Researcher: The target is 2-dehydro-3-deoxyphosphogluconate aldolase from Atopobiaceae.

Target sequence: MAATEEDPKKALGLRLAHVGINGGTPENAEKITKQLGTLLGLGTTELAPSYFVDTYIEIMKGAGRGEKGHIGFHVDDIDAAQKWFEDRGFEFNEESRAKFPDGSTHLIYFKDEIGGFSIHLTVDE

Starting minibinder: MTELEKVIEKVKAFVRKRLGEKLVVEVKQDANDSGIFLVAVHEPDKPDGWETNAVRVKDGKPRIIQ

Predicted structure:
């Protein structure tokens, strides 16, 4: 168990990066996107697989990772963060590991879903 | 070619360099921040295997931020 004074926001740079919602169908994904864009007063963008409300929320046109969607958290160093969580008894889905060409990790999912959401860690450059 | 189109091509090239040279890449400017670009990619042999990212361009330098 980590020391009680270790704050993961400081130790790992842990912060929310974005939320993905599985729209199920393109029509429903567009509906959700318009509702959120209207609610929040934010512009939206359509890509082939999904819509975005700003950079905060991705709405998949079909199924995506997780039963209901996915939640991404930023960390400063994924390898260090992975060890931090593993030392606390949590497991990762190694098959989900996405790497930069130099072999360093860009993104990895935790093994288990929580509340119907797949949870992942990511780095920005 | 417009300035926006030039930046989009630069982001595509950057994404291929950073994430994989053979990727099929779609890029669109974010609706709320002109310096941010939303990106979707897939391997050519996995057309249903899309992944998405966000790229910030600042002072002509792209970097992945999400």
């Amino acid at each position: 168990m980590a020391a009680t004074e270790e704050d993961p926001k400081k130790a790992l740079g842990l912060r929310l990066a974005h939320v993905g919602i599985n729209g199920g169908t393109p029509e429903n994904a567009e509906k959700i996107t318009k509702q959120l864009g209207t609610l929040l007063g934010l512009g939206t963008t359509e890509l082939a697989p999904s819509y975005f409300v700003d950079t905060y929320i991705e709405i998949m046109k079909g199924a995506g990772r997780g039963e209901k969607g996915h939640i991404g958290f930023h960390v400063d160093d994924i390898d260090a963060a992975q060890k931090w969580f593993e030392d606390r008894g949590f497991e990762f889905n190694e098959e989900s590991r996405a790497k930069f060409p130099d072999g360093s990790t860009h993104l990895i999912y935790f093994k288990d879903e929580i509340g119907g959401f797949s949870i992942h860690l990511t780095v920005d450059e | 070619m417009t300035e926006l189109e030039k930046v989009i091509e630069k982001v595509k090239a950057f994404v291929r360099k950073r994430l994989g040279e053979k990727l099929v890449v779609e890029v669109k400017q974010d609706a709320n921040d002109s310096g941010i670009f939303l990106v979707a990619v897939h391997e050519p042999d996995k057309p249903d295997g899309w992944e998405t990212n966000a790229v910030r361009v600042k002072d002509g330098k792209p970097r992945i931020i999400q």

Modeller: Every structure and binding outcome here is a prediction from a modelled interface, not a measurement.

Researcher: Should the binder's A40S variant bind worse than the starting design, our baseline?

Modeller: Yes, far worse in the prediction. A40, on the second strand, rests against the target's L47 and P49. Serine leaves no reliable pose, perhaps because this nonpolar spot offers its hydroxyl no partner.

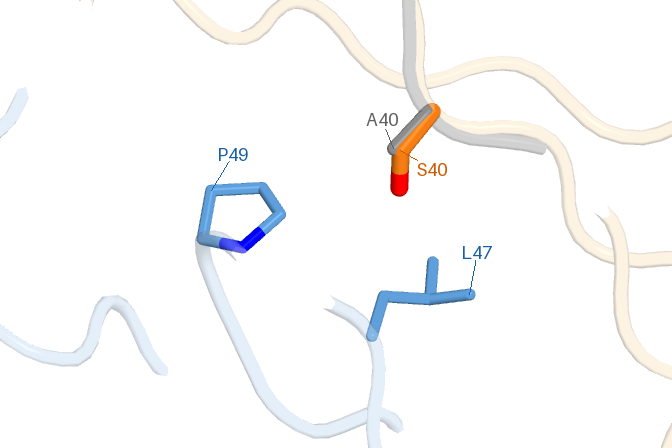
A40S overlaid on the baseline pose near L47 and P49, with the old side chain gray, the new one orange and target residues blue. In every panel, a dashed line is a polar contact in that particular model; a bond that most other predictions lack is treated as absent in the text.

Researcher: Does A31E undermine what the baseline does well?

Modeller: Yes, it is predicted to undermine it badly. The loop alanine nestles against the target's G43 and T44, whereas glutamate finds no lasting contact. A long, charged side chain probably cannot lie so close.

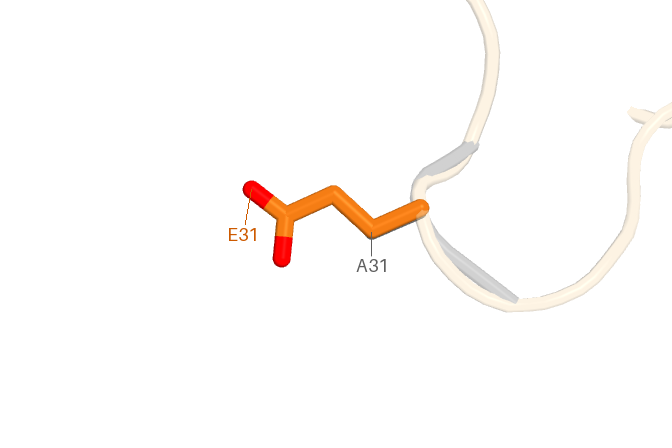
A31E, with the old binder overlaid on the new pose and no target residue near enough to draw.

Researcher: Could A40E cost the binder some grip?

Modeller: Yes, the modelled grip loosens sharply, and no dependable pose emerges. Both polar replacements suggest that the target's L47 and P49 prefer a small, nonpolar neighbour.

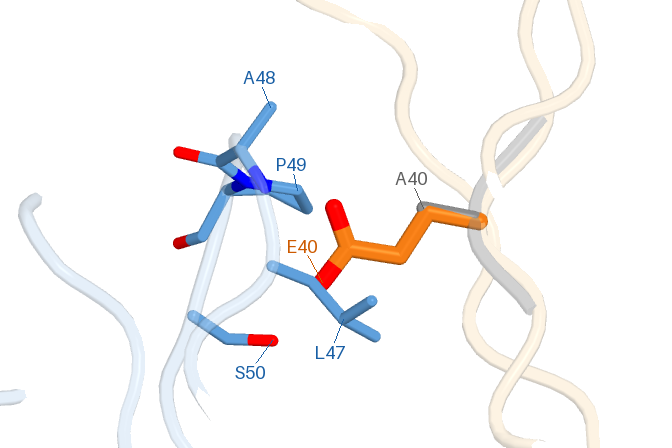
A40E overlaid on the baseline pose near the target's L47, A48, P49 and S50.

Researcher: Will the target be bound less tightly after I64K?

Modeller: No, about equally tightly, by prediction. On the fourth strand, I64 makes a backbone hydrogen bond with the target's last residue, E125. Lysine instead forms a salt bridge with target D124, while binder I65 takes over the backbone pairing and Q66 loses its bond to target T55. The gains and losses seem to cancel, and we keep isoleucine.

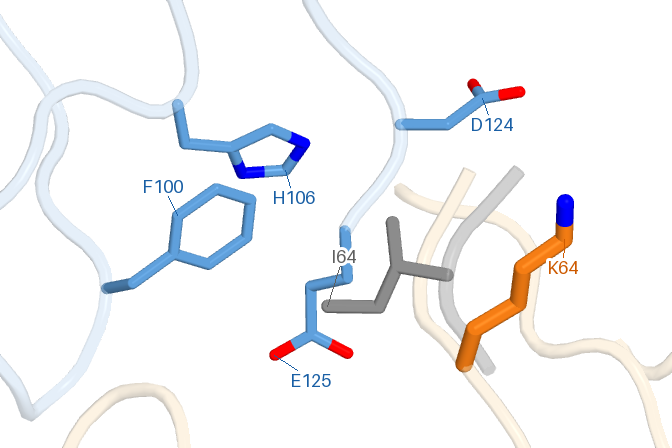
I64K with the target's F100, H106, D124 and E125.

Researcher: Should E26P, L38I and I65P together bind worse than the baseline?

Modeller: Yes, the computed binding is much worse, with no trustworthy pose. E26, on the first strand, lies against target L47 and A48 and hydrogen-bonds to the A48 backbone. L38, on the second, meets target T45 and F52, while loop residue I65 only grazes target D124. Proline can disrupt a strand, but no single mutation can be blamed.

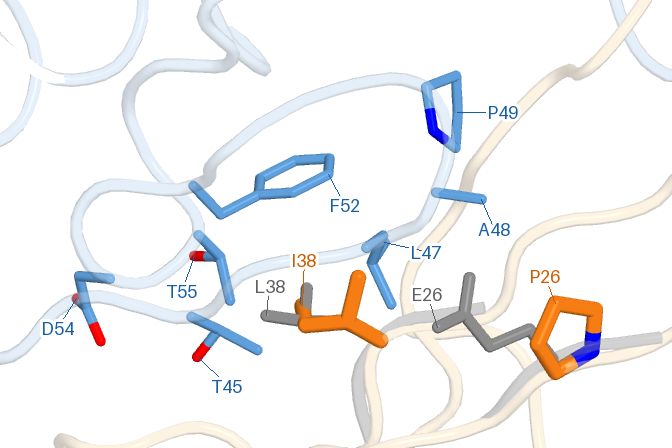
L38I and E26P overlaid on the baseline pose near the target's T45, L47, A48 and F52.

Researcher: Does combining E26Y, T52K and R63N undermine the baseline?

Modeller: Yes, severely in the model, which cannot place this binder with confidence. Besides E26, it replaces third-strand T52, which touches target F52 and hydrogen-bonds to E58, and fourth-strand R63, which bonds to the target's E125 backbone. Any of these changes could matter.

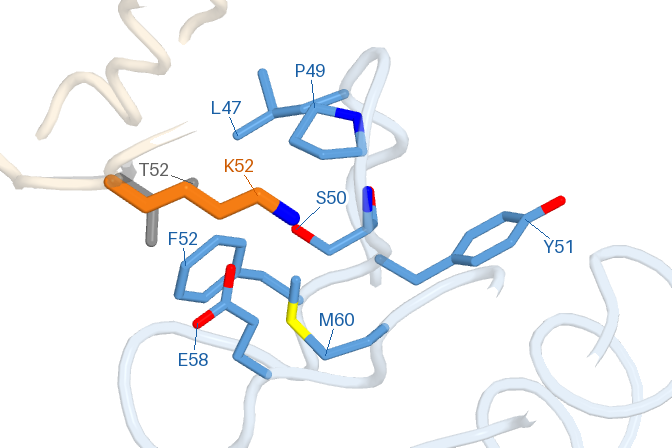
T52K overlaid on the baseline pose near the target's F52 and E58.

Researcher: Could W50Y weaken the grip?

Modeller: Yes, the predicted grip is much looser. The loop tryptophan covers the target's A48 and P49, and aromatic rings stack well on proline. With tyrosine the binder shifts, and this position has no consistent partner.

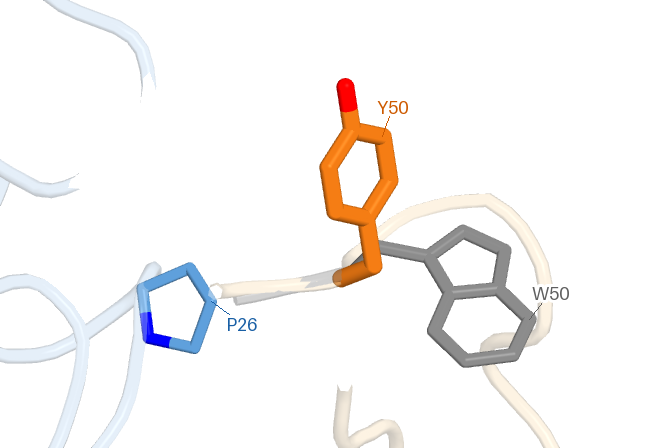
W50Y near the target's P26, with the old binder overlaid on the new pose.

Researcher: Will binding be less tight after L38A, I64T and Q66N?

Modeller: Yes, far less tight, as computed. Alanine touches target T45 and L47 but no longer F52. Threonine leans on target E125 without the backbone pairing, and the terminal asparagine bonds to the E125 backbone instead of T55's. Binder K28 also loses its bond to the target's E46 backbone. Thinner packing may contribute, though the mutations are not separated.

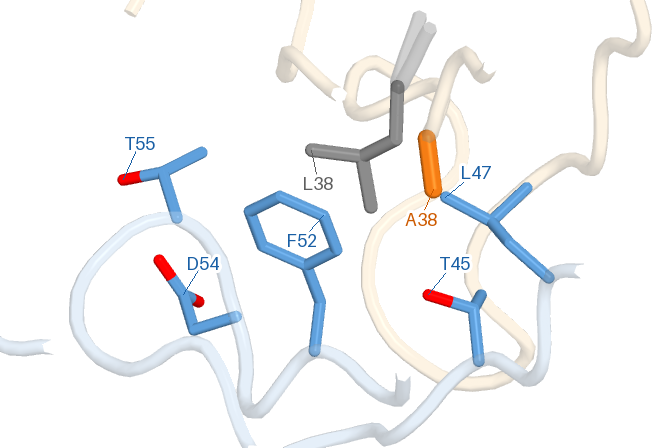
L38A with the target's T45, L47 and F52.

Researcher: Should L38S bind worse than the baseline?

Modeller: Yes, it is expected to bind far worse, and its pose is uncertain. This mutation stands alone, so leucine's nonpolar bulk against the target's T45 and F52 appears important.

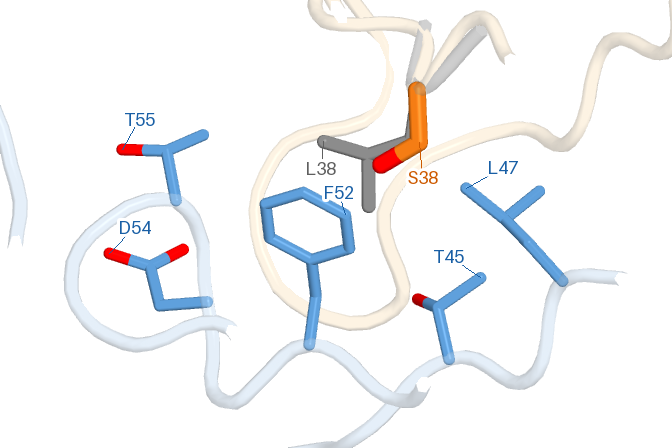
L38S overlaid on the baseline pose near the target's T45, L47 and F52.

Researcher: Does N53K undermine what the baseline achieves?

Modeller: No, it builds on it in the prediction. The third-strand asparagine hardly reaches target H106, whereas lysine lies along it and forms a hydrogen bond, probably thanks to its length. Binder L19 also gains contact with H106, although I36 leaves target T55. This variant becomes the baseline.

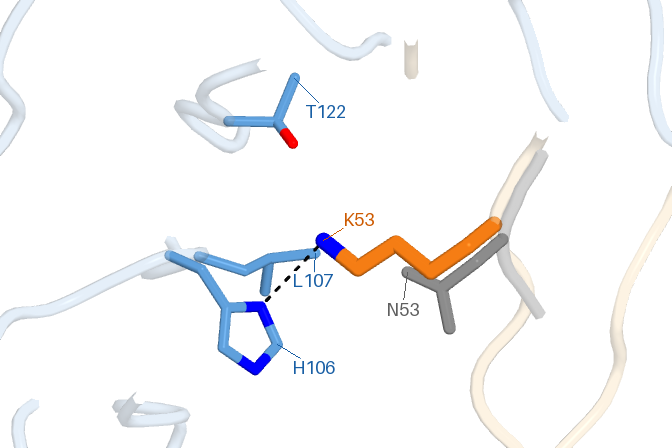
N53K with the target's H106, L107 and T122.

Researcher: Could V41F cost some grip?

Modeller: No, the modelled grip stays about as before. Neither side chain at this second-strand position engages the target consistently, so the extra bulk seems to have little to offer. Binder R63 settles against target E125, but we keep valine.

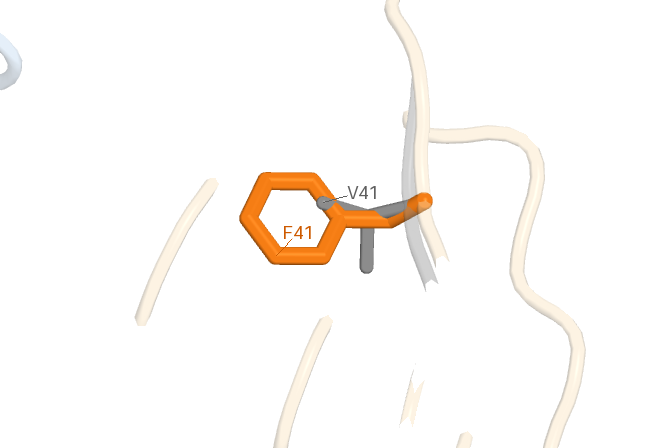
V41F, with no target residue near enough to draw.

Researcher: Will the target be held less tightly after D30N, L38W and I64Q?

Modeller: Yes, much less tightly, by prediction. In the loop, asparagine replaces a like-charge encounter with target D54 with a hydrogen bond. Tryptophan adds contacts with target L47, T55 and the D54 backbone. However, glutamine gives up the backbone bonds to target E125, binder N32 loses its bond to D54, and L19 leaves target H106. Those losses may outweigh the gains.

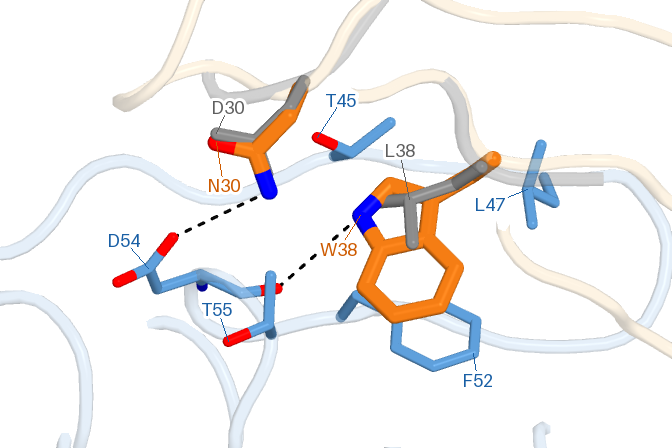
L38W and D30N with the target's T45, L47, F52, D54 and T55.

Researcher: Should E26R bind worse than the baseline?

Modeller: Yes, far worse in the model, with no convincing pose. Glutamate can accept a hydrogen bond from the target's A48 backbone, while arginine's side chain can only donate. That may explain the loss.

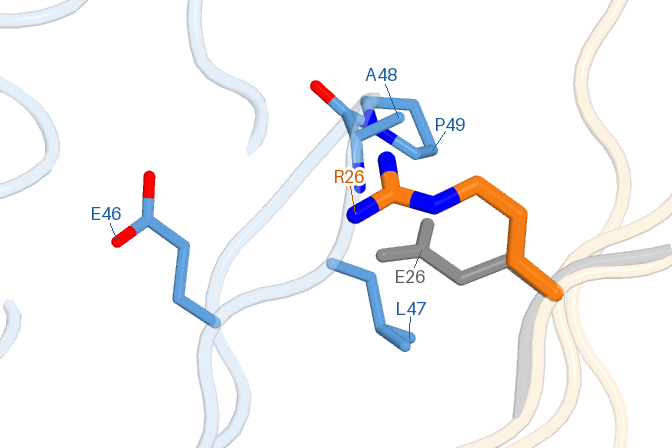
E26R overlaid on the baseline pose near the target's E46, L47, A48 and P49.

Researcher: Does W50Y undermine the baseline now that it carries N53K?

Modeller: No, it is predicted to keep pace. This time tyrosine covers target A48 and P49 as tryptophan does. Either ring can apparently fit, and the contacts do not explain why the two backgrounds differ. Tryptophan stays.

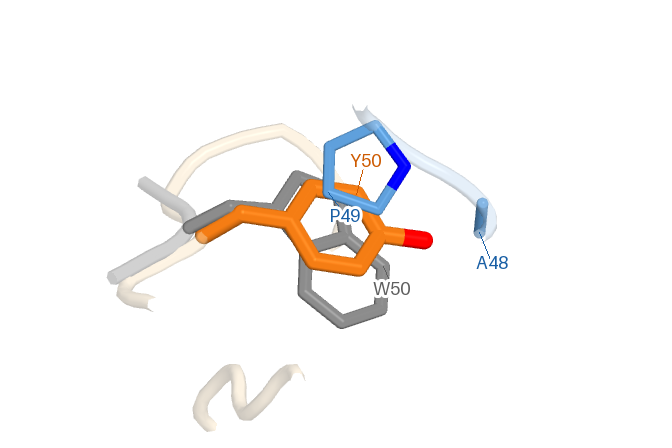
W50Y with the target's A48 and P49.

Researcher: Could E26I, N32D and R63Y loosen the grip?

Modeller: Yes, the computed grip loosens greatly, and no pose is reliable. Isoleucine cannot make glutamate's side-chain hydrogen bond. Loop residue N32 touches target L42 and bonds to D54 and the G43 backbone, so aspartate could bring charge repulsion. R63 only brushes target E125 in this baseline. The individual effects remain unknown.

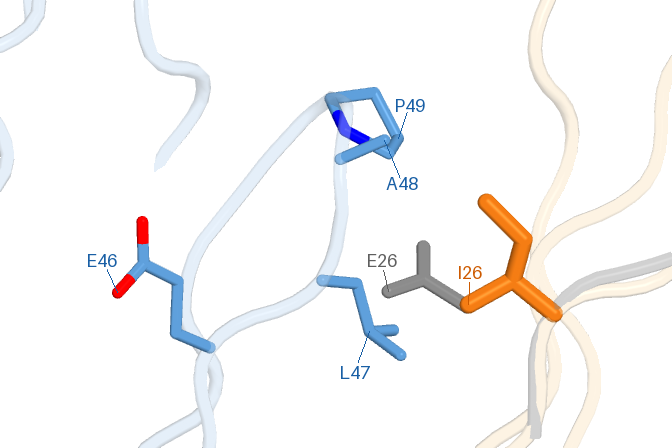
E26I overlaid on the baseline pose near the target's L47 and A48.

Researcher: Will binding be less tight after K28V, L38M and Q66Y?

Modeller: Yes, less tight in the prediction. On the first strand, valine keeps lysine's contacts with target T45 and L47 but loses the bond to the E46 backbone. Methionine additionally reaches target L47 and T55. Tyrosine rests on target A17, H18 and F52, giving up glutamine's bonds to H18 and the T55 backbone. The added packing apparently does not repay the lost hydrogen bonds.

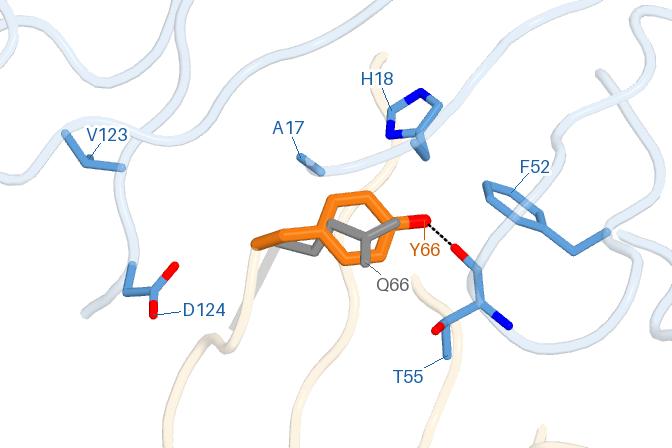
Q66Y with the target's A17, H18, F52 and T55.

Researcher: Should F14H, D30N and I64F together bind worse than the baseline?

Modeller: No, they are predicted to bind better. In the helix, F14 scarcely meets target E125, whereas histidine hydrogen-bonds to it. Asparagine again bonds to target D54 in place of a like charge. Phenylalanine keeps the backbone bonds to E125 and adds contact with target F100. Binder E26 loses its packing against target A48. Each mutation could help, though none is isolated, and all three enter the baseline.

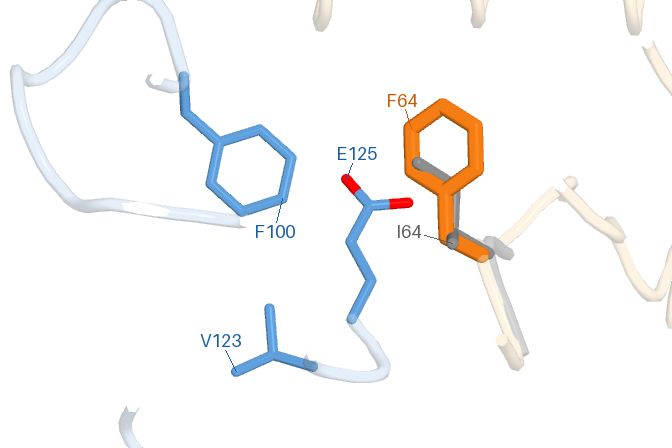
I64F with the target's F100, V123 and E125.

Researcher: Does K17R undermine that baseline?

Modeller: No, it keeps pace in the model. Both side chains at this helix position are positive and only skim target P101, so little changes. We keep lysine.

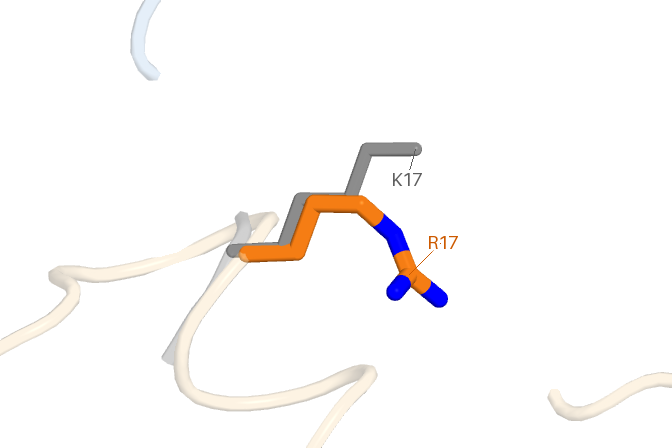
K17R, with no target residue near enough to draw.

Researcher: Could N30Y cost the binder some grip?

Modeller: Yes, the predicted grip loosens drastically. Asparagine sits against target D54 and hydrogen-bonds to it, while tyrosine has no stable contact and the binder adopts another pose. The ring may be too bulky there.

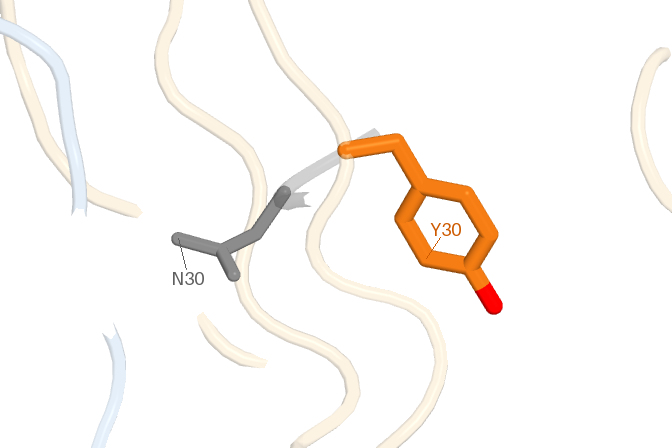
N30Y, with the old binder overlaid on the new pose and no target residue near enough to draw.

Researcher: Which design comes out best overall?

Modeller: The one carrying F14H, D30N, N53K and I64F. It is predicted to bind better than the start, with a confidently modelled interface.

Final sequence: MTELEKVIEKVKAHVRKRLGEKLVVEVKQNANDSGIFLVAVHEPDKPDGWETKAVRVKDGKPRFIQ

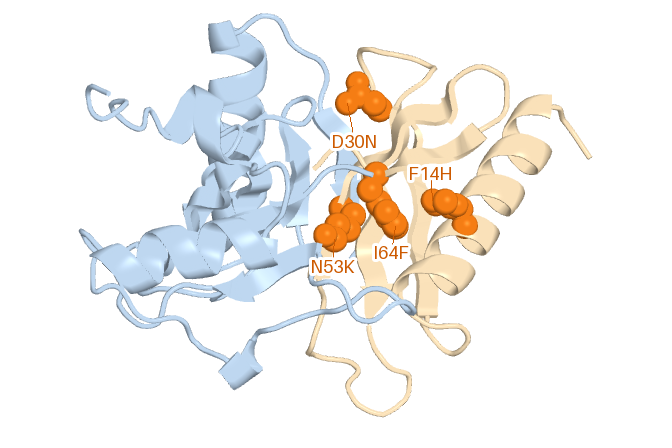
The final complex, with the target pale blue, the binder pale orange and side chains that differ from the start as orange spheres.

Researcher: What does this target want from a binder?

Modeller: The predictions favor a close fit along the target's stretch from L42 to F52. On the binder, that means small alanines at 31 and 40, leucine at 38 and an aromatic ring at 50, where tryptophan is the safer choice. They also favor keeping the hydrogen bonds from binder E26, K28, N32, T52 and Q66, although of these only E26 is changed alone.

Target H106 suits a long donor such as binder K53, and target D54 seems to suit a compact, neutral amide at 30. Around target F100 and E125, the favored design uses H14 for a hydrogen bond, R18 for a salt bridge, L19 for nonpolar contact, and F64 for ring packing with its backbone bonds intact.

The predictions argue against serine at binder positions 38 and 40, glutamate at 31 and 40, arginine at 26 and tyrosine at 30. More tentatively, they discourage trading established hydrogen bonds for extra bulk.